Nanobody design against a bacterial antitoxin

A methionine on a helix, flanked by hydrophobic side chains and an arginine, marks the site where this nanobody meets its target, the antitoxin component of a bacterial toxin-antitoxin system. All structures and effects on binding described here are computed, not measured.

Target sequence: MSDNFTIDNFESIYEAILLIEERFSEVSQAEDFVLSPHGVIMLDSIAMRLQVIGELVKKIKKSDPDIFTNFPNIEWGMIIRLRDIISHHYAVIDHEIIYDICKNHIPALKAAVSEILKK

Starting nanobody: QVQLVESGGGLVQAGGSLRLSCAASRSDFDLYIMGWYRQAPGKQRELVADIRIFGNTKYADSVKGRFTIARDNAKNTAYLQMNSLKPEDTAVYYCNARGITRSSGNLWGQGTQVTVSS

This is the structural model for those sequences.
Amino acid sequence: MSDNFTIDNFESIYEAILLIEERFSEVSQAEDFVLSPHGVIMLDSIAMRLQVIGELVKKIKKSDPDIFTNFPNIEWGMIIRLRDIISHHYAVIDHEIIYDICKNHIPALKAAVSEILKK
Amino acid sequence: QVQLVESGGGLVQAGGSLRLSCAASRSDFDLYIMGWYRQAPGKQRELVADIRIFGNTKYADSVKGRFTIARDNAKNTAYLQMNSLKPEDTAVYYCNARGITRSSGNLWGQGTQVTVSS
């Protein structure tokens, strides 16, 4: 049932991605996340958006898991797993890992979600 | 507690191939960045390759195009396929696991010898 419920969840993922991109545009290197109070605010904000994305991917996996098989280049399971880590170990994910996710994985996720949403 | 066990080292002629394996003993393997480092006599330990939790990889310039790192999270194992081996690749190869959290430590294997003869 890839209907309104699934599409609404992907729209919410897309909005979270746009927020991550906006915040990451202020970051030129991983160390920027920890060298100033503003950098820490960006880090925390991005981590929270990643948690939201993981929650939504988890909901879609429960209701319409087959949609992910069309996008095998995206590690959907790890996105959900990352949400679990953020929720249980708040202060904990290395800022270099957050930087790597933003730089190297968010673009592919955006492309997949955009294709699903036909944007 | 994660323990790392390397295997697959040995003696091989130049131009040959070897596949190193690194087996981890814990179920949270998928949350570790897995890496291979090497140390030749009289040299410092250097990164050869790593593979991150989302599957992206890094390689030392000296091995690009010849070595491939991979992971199998279902088997808790990381692999280093080494092709077109050169005498300069002779070293002890160490598996490394680094957790993605600041409280996670680095874990090291005991090392496996790779010797490339001409």
């Amino acid at each position: 049932m890839s209907d309104n419920f699934t599409i609404d969840n992907f729209e919410s993922i897309y909005e979270a991605i746009l927020l991550i991109e906006e915040r990451f545009s202020e970051v030129s290197q991983a160390e920027d996340f920890v060298l100033s109070p503003h950098g820490v605010i960006m880090l925390d904000s991005i981590a929270m958006r990643l948690q939201v994305i993981g929650e939504l991917v988890k909901k879609i996996k429960k209701s319409d898991p087959d949609i992910f098989t069309n996008f095998p280049n995206i590690e959907w399971g790890m996105i959900i797993r990352l949400r679990d880590i953020i929720s249980h170990h708040y202060a904990v994910i290395d800022h270099e890992i957050i930087y790597d996710i933003c730089k190297n994985h968010i673009p592919a996720l955006k492309a997949a979600v955009s294709e699903i949403l036909k944007k | 507690q994660v323990q790392l066990v390397e295997s697959g080292g040995g003696l091989v002629q130049a131009g040959g191939s070897l596949r190193l394996s690194c087996a981890a003993s814990r179920s949270d393997f998928d949350l570790y960045i897995m890496g291979w480092y090497r140390q030749a006599p009289g040299k410092q330990r250097e990164l050869v390759a790593d593979i991150r939790i989302f599957g992206n990889t890094k390689y030392a310039d000296s091995v690009k195009g010849r070595f491939t790192i991979a992971r199998d999270n279902a088997k808790n194992t990381a692999y280093l396929q080494m092709n077109s081996l050169k005498p300069e690749d002779t070293a002890v190869y160490y598996c490394n696991a680094r957790g993605i959290t600041r409280s996670s430590g680095n874990l090291w294997g005991q090392g496996t010898q790779v010797t490339v003869s001409s």

Numbering runs sequentially along each chain, without an antibody scheme. In the starting model, the binder's CDR1 lies against target M78, R81 and I85, CDR2 reaches from M78 to H105, and CDR3 follows the loop containing V92 and D94. Each candidate is compared with the parent sequence, the best design up to that point.

R98S, in CDR3, gives a large predicted loss. The arginine forms a salt bridge with target D94, and with serine the nanobody has no reliable placement. A short, neutral side chain probably cannot replace the reach and charge that suit this acidic edge.

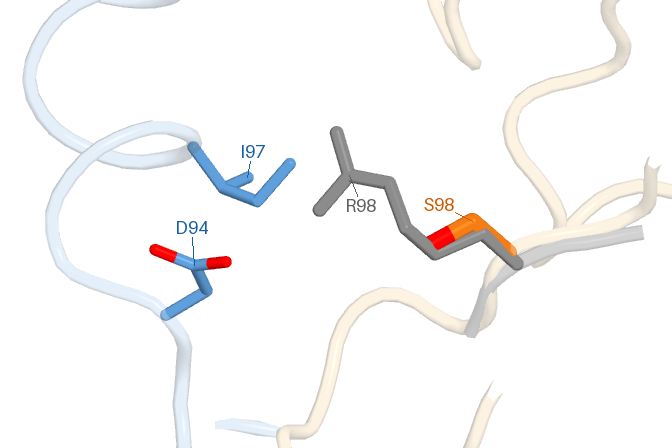
R98S beside target D94 and I97, with the old side chain gray, the new one orange and target residues blue. Dashes in these pictures mark polar contacts in a single prediction; the text follows the consensus of the predictions, so the two can differ.

The combination of L31R, R52F and F54I comes out far behind in the prediction. In the parent sequence, L31 rests against target M78, R81 and I85, R52 grazes D100, and F54 nestles among E75, M78, I79, I101 and H105. No convincing complex forms. A positive charge near target R81 or the missing ring at 54 could be responsible, but the effects cannot be separated.

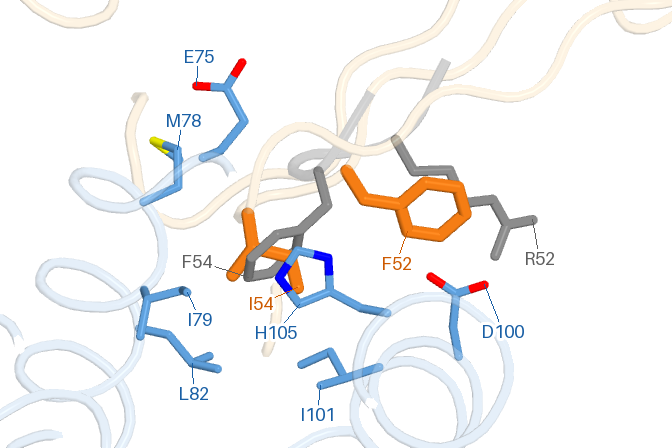
F54I and R52F with target E75, M78, I79, L82, D100, I101 and H105.

R52W, T101D and N106D together leave the prediction essentially unchanged. The tryptophan spreads over target E96, I97 and D100, D101 touches V92 as the threonine does, and binder position 106 makes no lasting contact. Elsewhere, binder I100 picks up target I85 while binder I53 loses M78. The added contact brings no net benefit, and the substitutions are not kept.

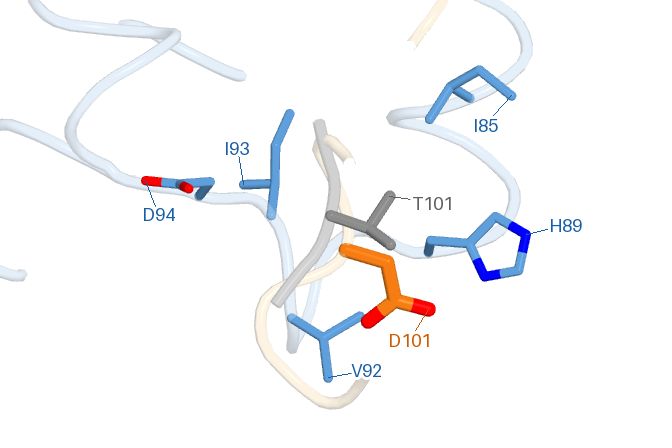
T101D near target I85, H89, V92, I93 and D94.

F54S alone produces a large predicted loss. Serine removes the CDR2 ring that fills the largely hydrophobic patch around target M78, I79 and I101, and the model no longer settles on a binding mode. This isolated change points to F54 as an anchor.

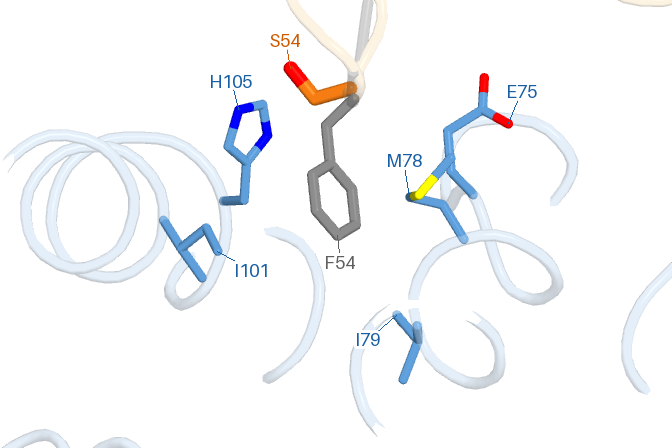
F54S, laid onto the earlier design's pose, with target E75, M78, I79, I101 and H105.

With L31M and I100M, the candidate falls far behind in the prediction. Binder L31 normally sits on the helix bearing target R81 and I85, while binder I100 lies against I97 and makes a backbone hydrogen bond to D94. Both replacements remain hydrophobic, yet the docking becomes uncertain, suggesting that shape matters at one or both positions.

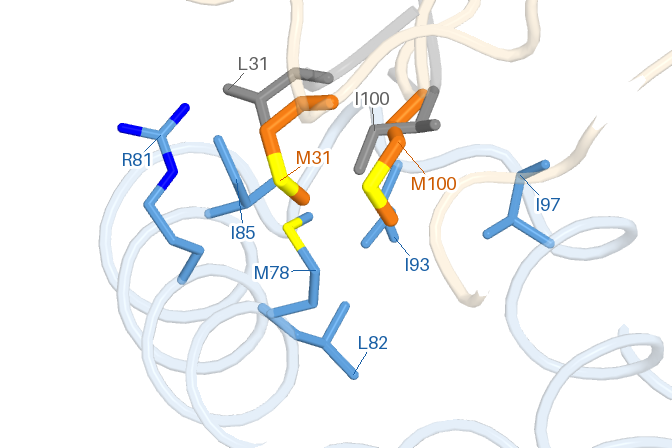
L31M and I100M among target M78, R81, L82, I85, I93 and I97.

A large predicted loss follows D30Y in CDR1. The aspartate lies against target M78 and pairs its charge with R81, whereas the tyrosine variant has no dependable pose. Losing the salt bridge is a likely cause, and the ring's bulk may add to it.

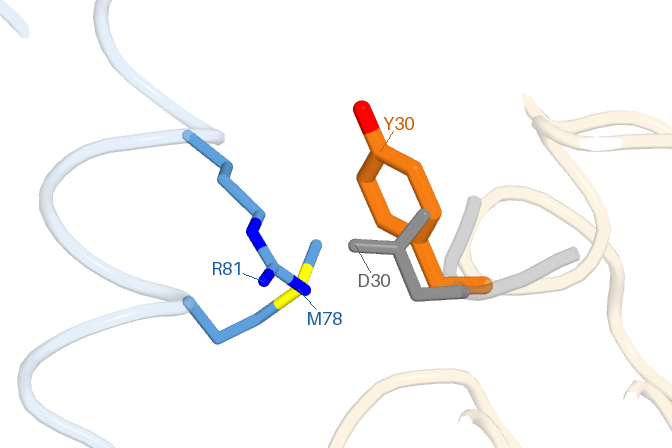
D30Y next to target M78 and R81.

D28W, R52H and I100Y come out far behind in the prediction. Binder D28 and R52 only brush target R81 and D100, respectively, while I100 sits directly on I97. A tyrosine could crowd that spot, but without a trustworthy complex no single substitution can be blamed.

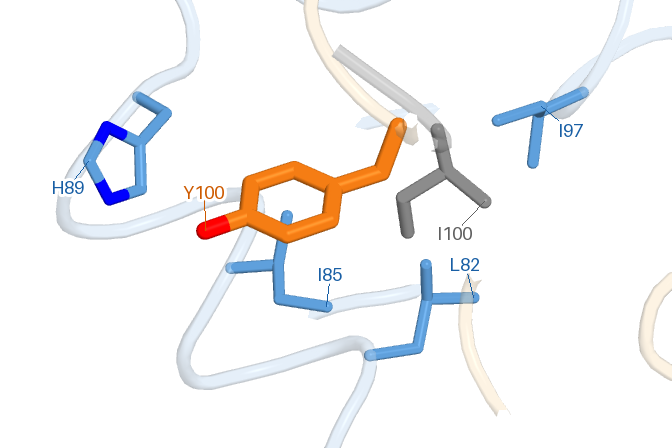
I100Y with target L82, I85, H89 and I97.

N56T, in CDR2, gives a predicted gain. Threonine keeps the asparagine's hydrogen bonds to target D100 and H105, while its packing shifts from H105 to D100. The branched, less flexible side chain may hold the same polar partners more economically. T56 enters the parent sequence.

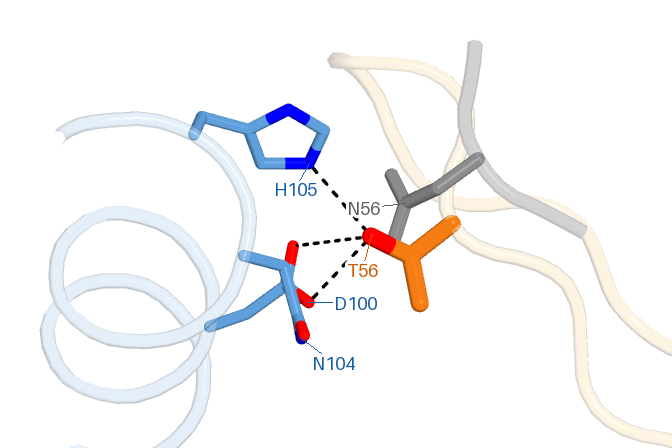
N56T beside target D100, N104 and H105.

Combining D30E, I53D and I100R brings a large predicted loss. In the parent sequence, D30 pairs with target R81, I53 touches M78, and I100 lies against I85 and I97. The candidate cannot be placed with confidence. Glutamate preserves the charge at 30, but the other substitutions put charges against hydrophobic surface, a plausible source of the penalty.

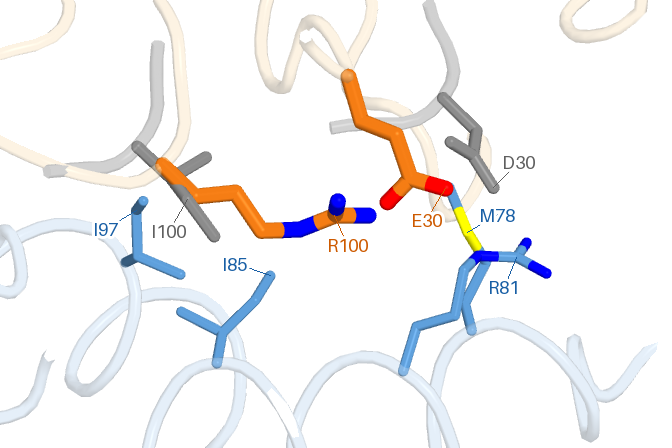
D30E and I100R with target M78, R81, I85 and I97.

R52Y with S104G comes out ahead in the prediction. Where the arginine contacts only target D100, the tyrosine also covers I97. Binder position 104 has no stable contact in either form. The ring offers the more visible explanation, though glycine could alter how CDR3 bends. Both are carried forward.

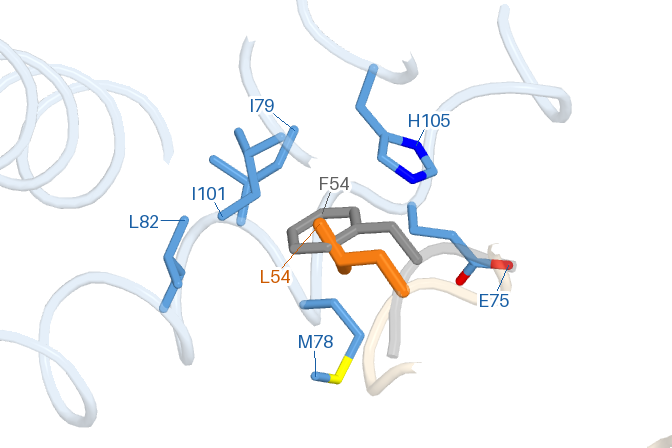
F54L with target E75, M78, I79, L82, I101 and H105.



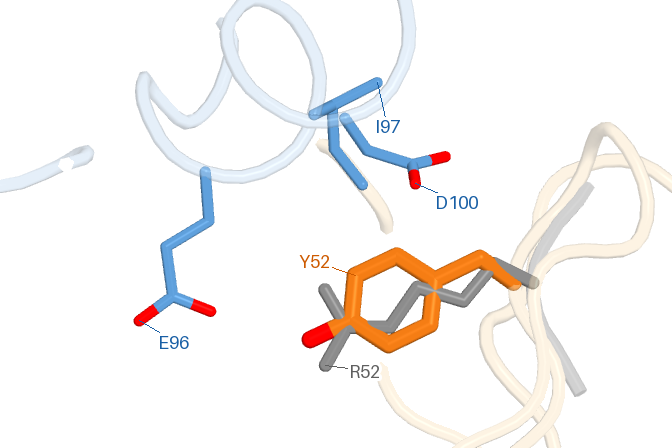
R52Y beside target E96, I97 and D100.

The CDR3 substitutions G99S, I100A and T101I yield a predicted gain. A100 retains the backbone bond to target D94 and the contact with I97, so these do not require a large side chain. Binder position 101 moves from target V92 and I93 to A91, and 99 stays out of steady contact. In CDR2, Y52 gains target E96 and I53 gains I97, while T56 stops packing against D100. A smaller residue at 100 may let the interface settle differently, although it is not tested alone. All three join the parent sequence.

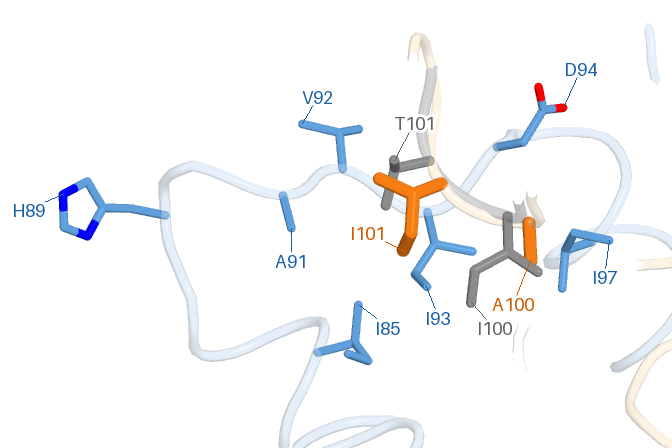
I100A and T101I with target I85, H89, A91, V92, I93, D94 and I97.

I33W and Y52H put the candidate far behind in the prediction. W33, in CDR1, adds target E96 to the isoleucine's contact with I97. H52 hydrogen-bonds to D100 but gives up the tyrosine's bond to E96 and its coverage of E96 and I97. Binder R98 gains a salt bridge to D94, and D30 loses touch with M78. Bulk at 33 may be a poor replacement for a broad ring at 52.

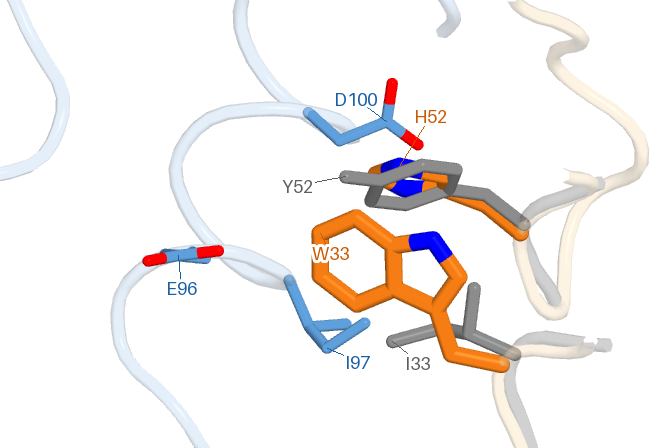
I33W and Y52H against target E96, I97 and D100.

N106T makes no appreciable difference to the prediction. Neither side chain at this CDR3 position holds a contact with the target, and the parent sequence keeps N106.

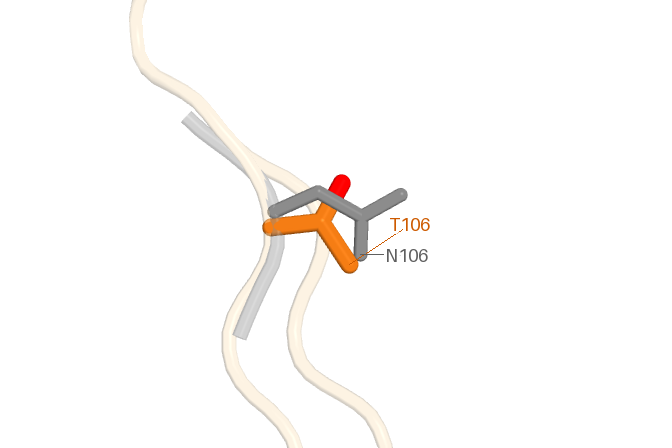
N106T, with no target residue close enough to be drawn.

For D28N, D30S and I101L, the result is a predicted loss. Binder position 28 still only skims target R81, and L101 contacts I93 in place of A91. S30 trades the salt bridge with R81 for a hydrogen bond and leaves M78. A preference for an acid at 30 would fit both this result and D30Y, though the other substitutions may contribute.

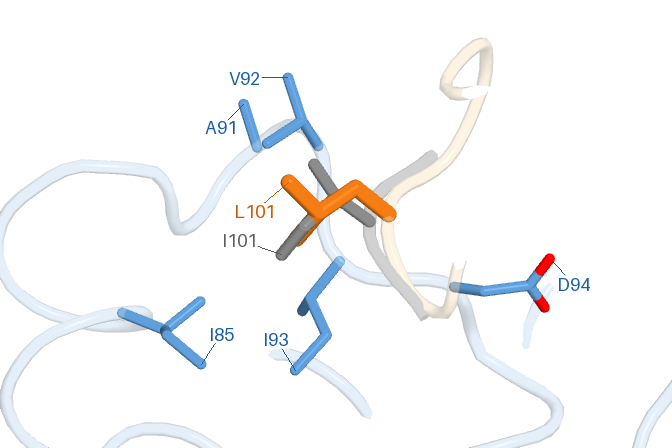
I101L near target I85, A91, V92, I93 and D94.

I33V, Y52W and S103N come out ahead in the prediction. V33 draws back to a marginal contact with target I97, while W52 covers E96, I97 and D100 without the tyrosine's hydrogen bond. Binder position 103 has no steady partner before or after. Valine may make room for the larger ring, and the earlier neutral candidate containing W52 suggests that context matters. All three are kept.

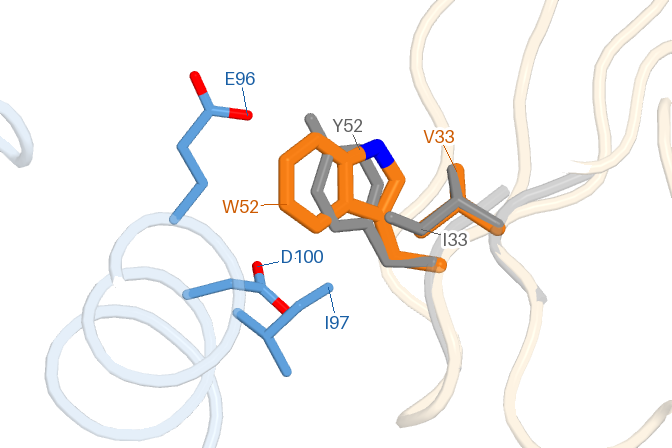
I33V and Y52W beside target E96, I97 and D100.

R98Y gives a predicted loss. The arginine, now paired with target E96, is replaced by a tyrosine that hydrogen-bonds to D94. As with serine, a neutral residue appears to serve this acidic edge less well, and R98 stays.

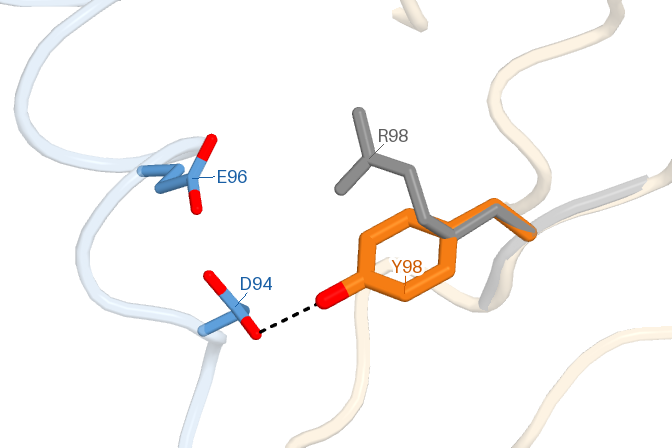
R98Y with target D94 and E96.

The best design overall carries I33V, R52W, N56T, G99S, I100A, T101I, S103N and S104G. It comes out far ahead of the start in the prediction, with a confidently modelled interface.

Final nanobody: QVQLVESGGGLVQAGGSLRLSCAASRSDFDLYVMGWYRQAPGKQRELVADIWIFGTTKYADSVKGRFTIARDNAKNTAYLQMNSLKPEDTAVYYCNARSAIRNGGNLWGQGTQVTVSS

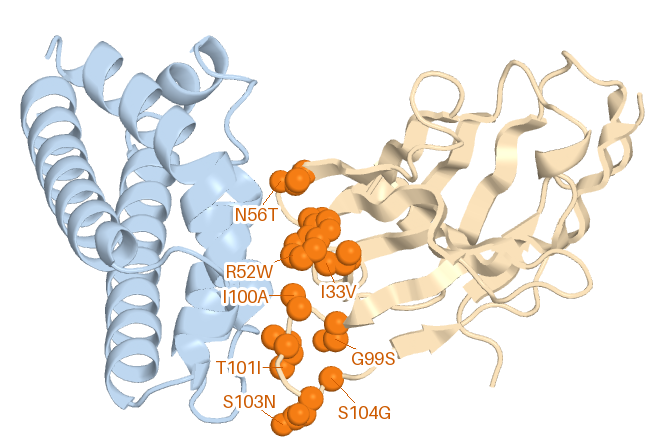
The final complex, with the target pale blue, the binder pale orange and side chains that differ from the start as orange spheres.

One further candidate, made directly after N56T and before R52Y with S104G, combines F54L, I100L and T101D and gives a large predicted loss against that parent sequence. It removes the ring lying among target E75, M78, I79, L82, I101 and H105, reshapes the side chain against I85 and I97, and puts an acid beside V92, leaving no credible pose. T101D also appears in a neutral candidate, so suspicion falls on the leucines, particularly at 54.

The predictions favor phenylalanine at binder position 54 in the patch around target M78, supported by hydrophobic L31 and I53. They favor an aspartate at 30 facing target R81, an arginine at 98 facing D94 or E96, and a threonine at 56 bonding to D100 and H105. The leading combinations place a broad aromatic ring at 52 over target E96, I97 and D100, a modest aliphatic residue at 33, and alanine and isoleucine at 100 and 101, while the backbone at 100 and 102 pairs with target D94 and V92. They argue against removing the ring at 54 or either salt bridge and, less directly, against charges at 31, 53 or 100 and bulky rings at 33 or 100.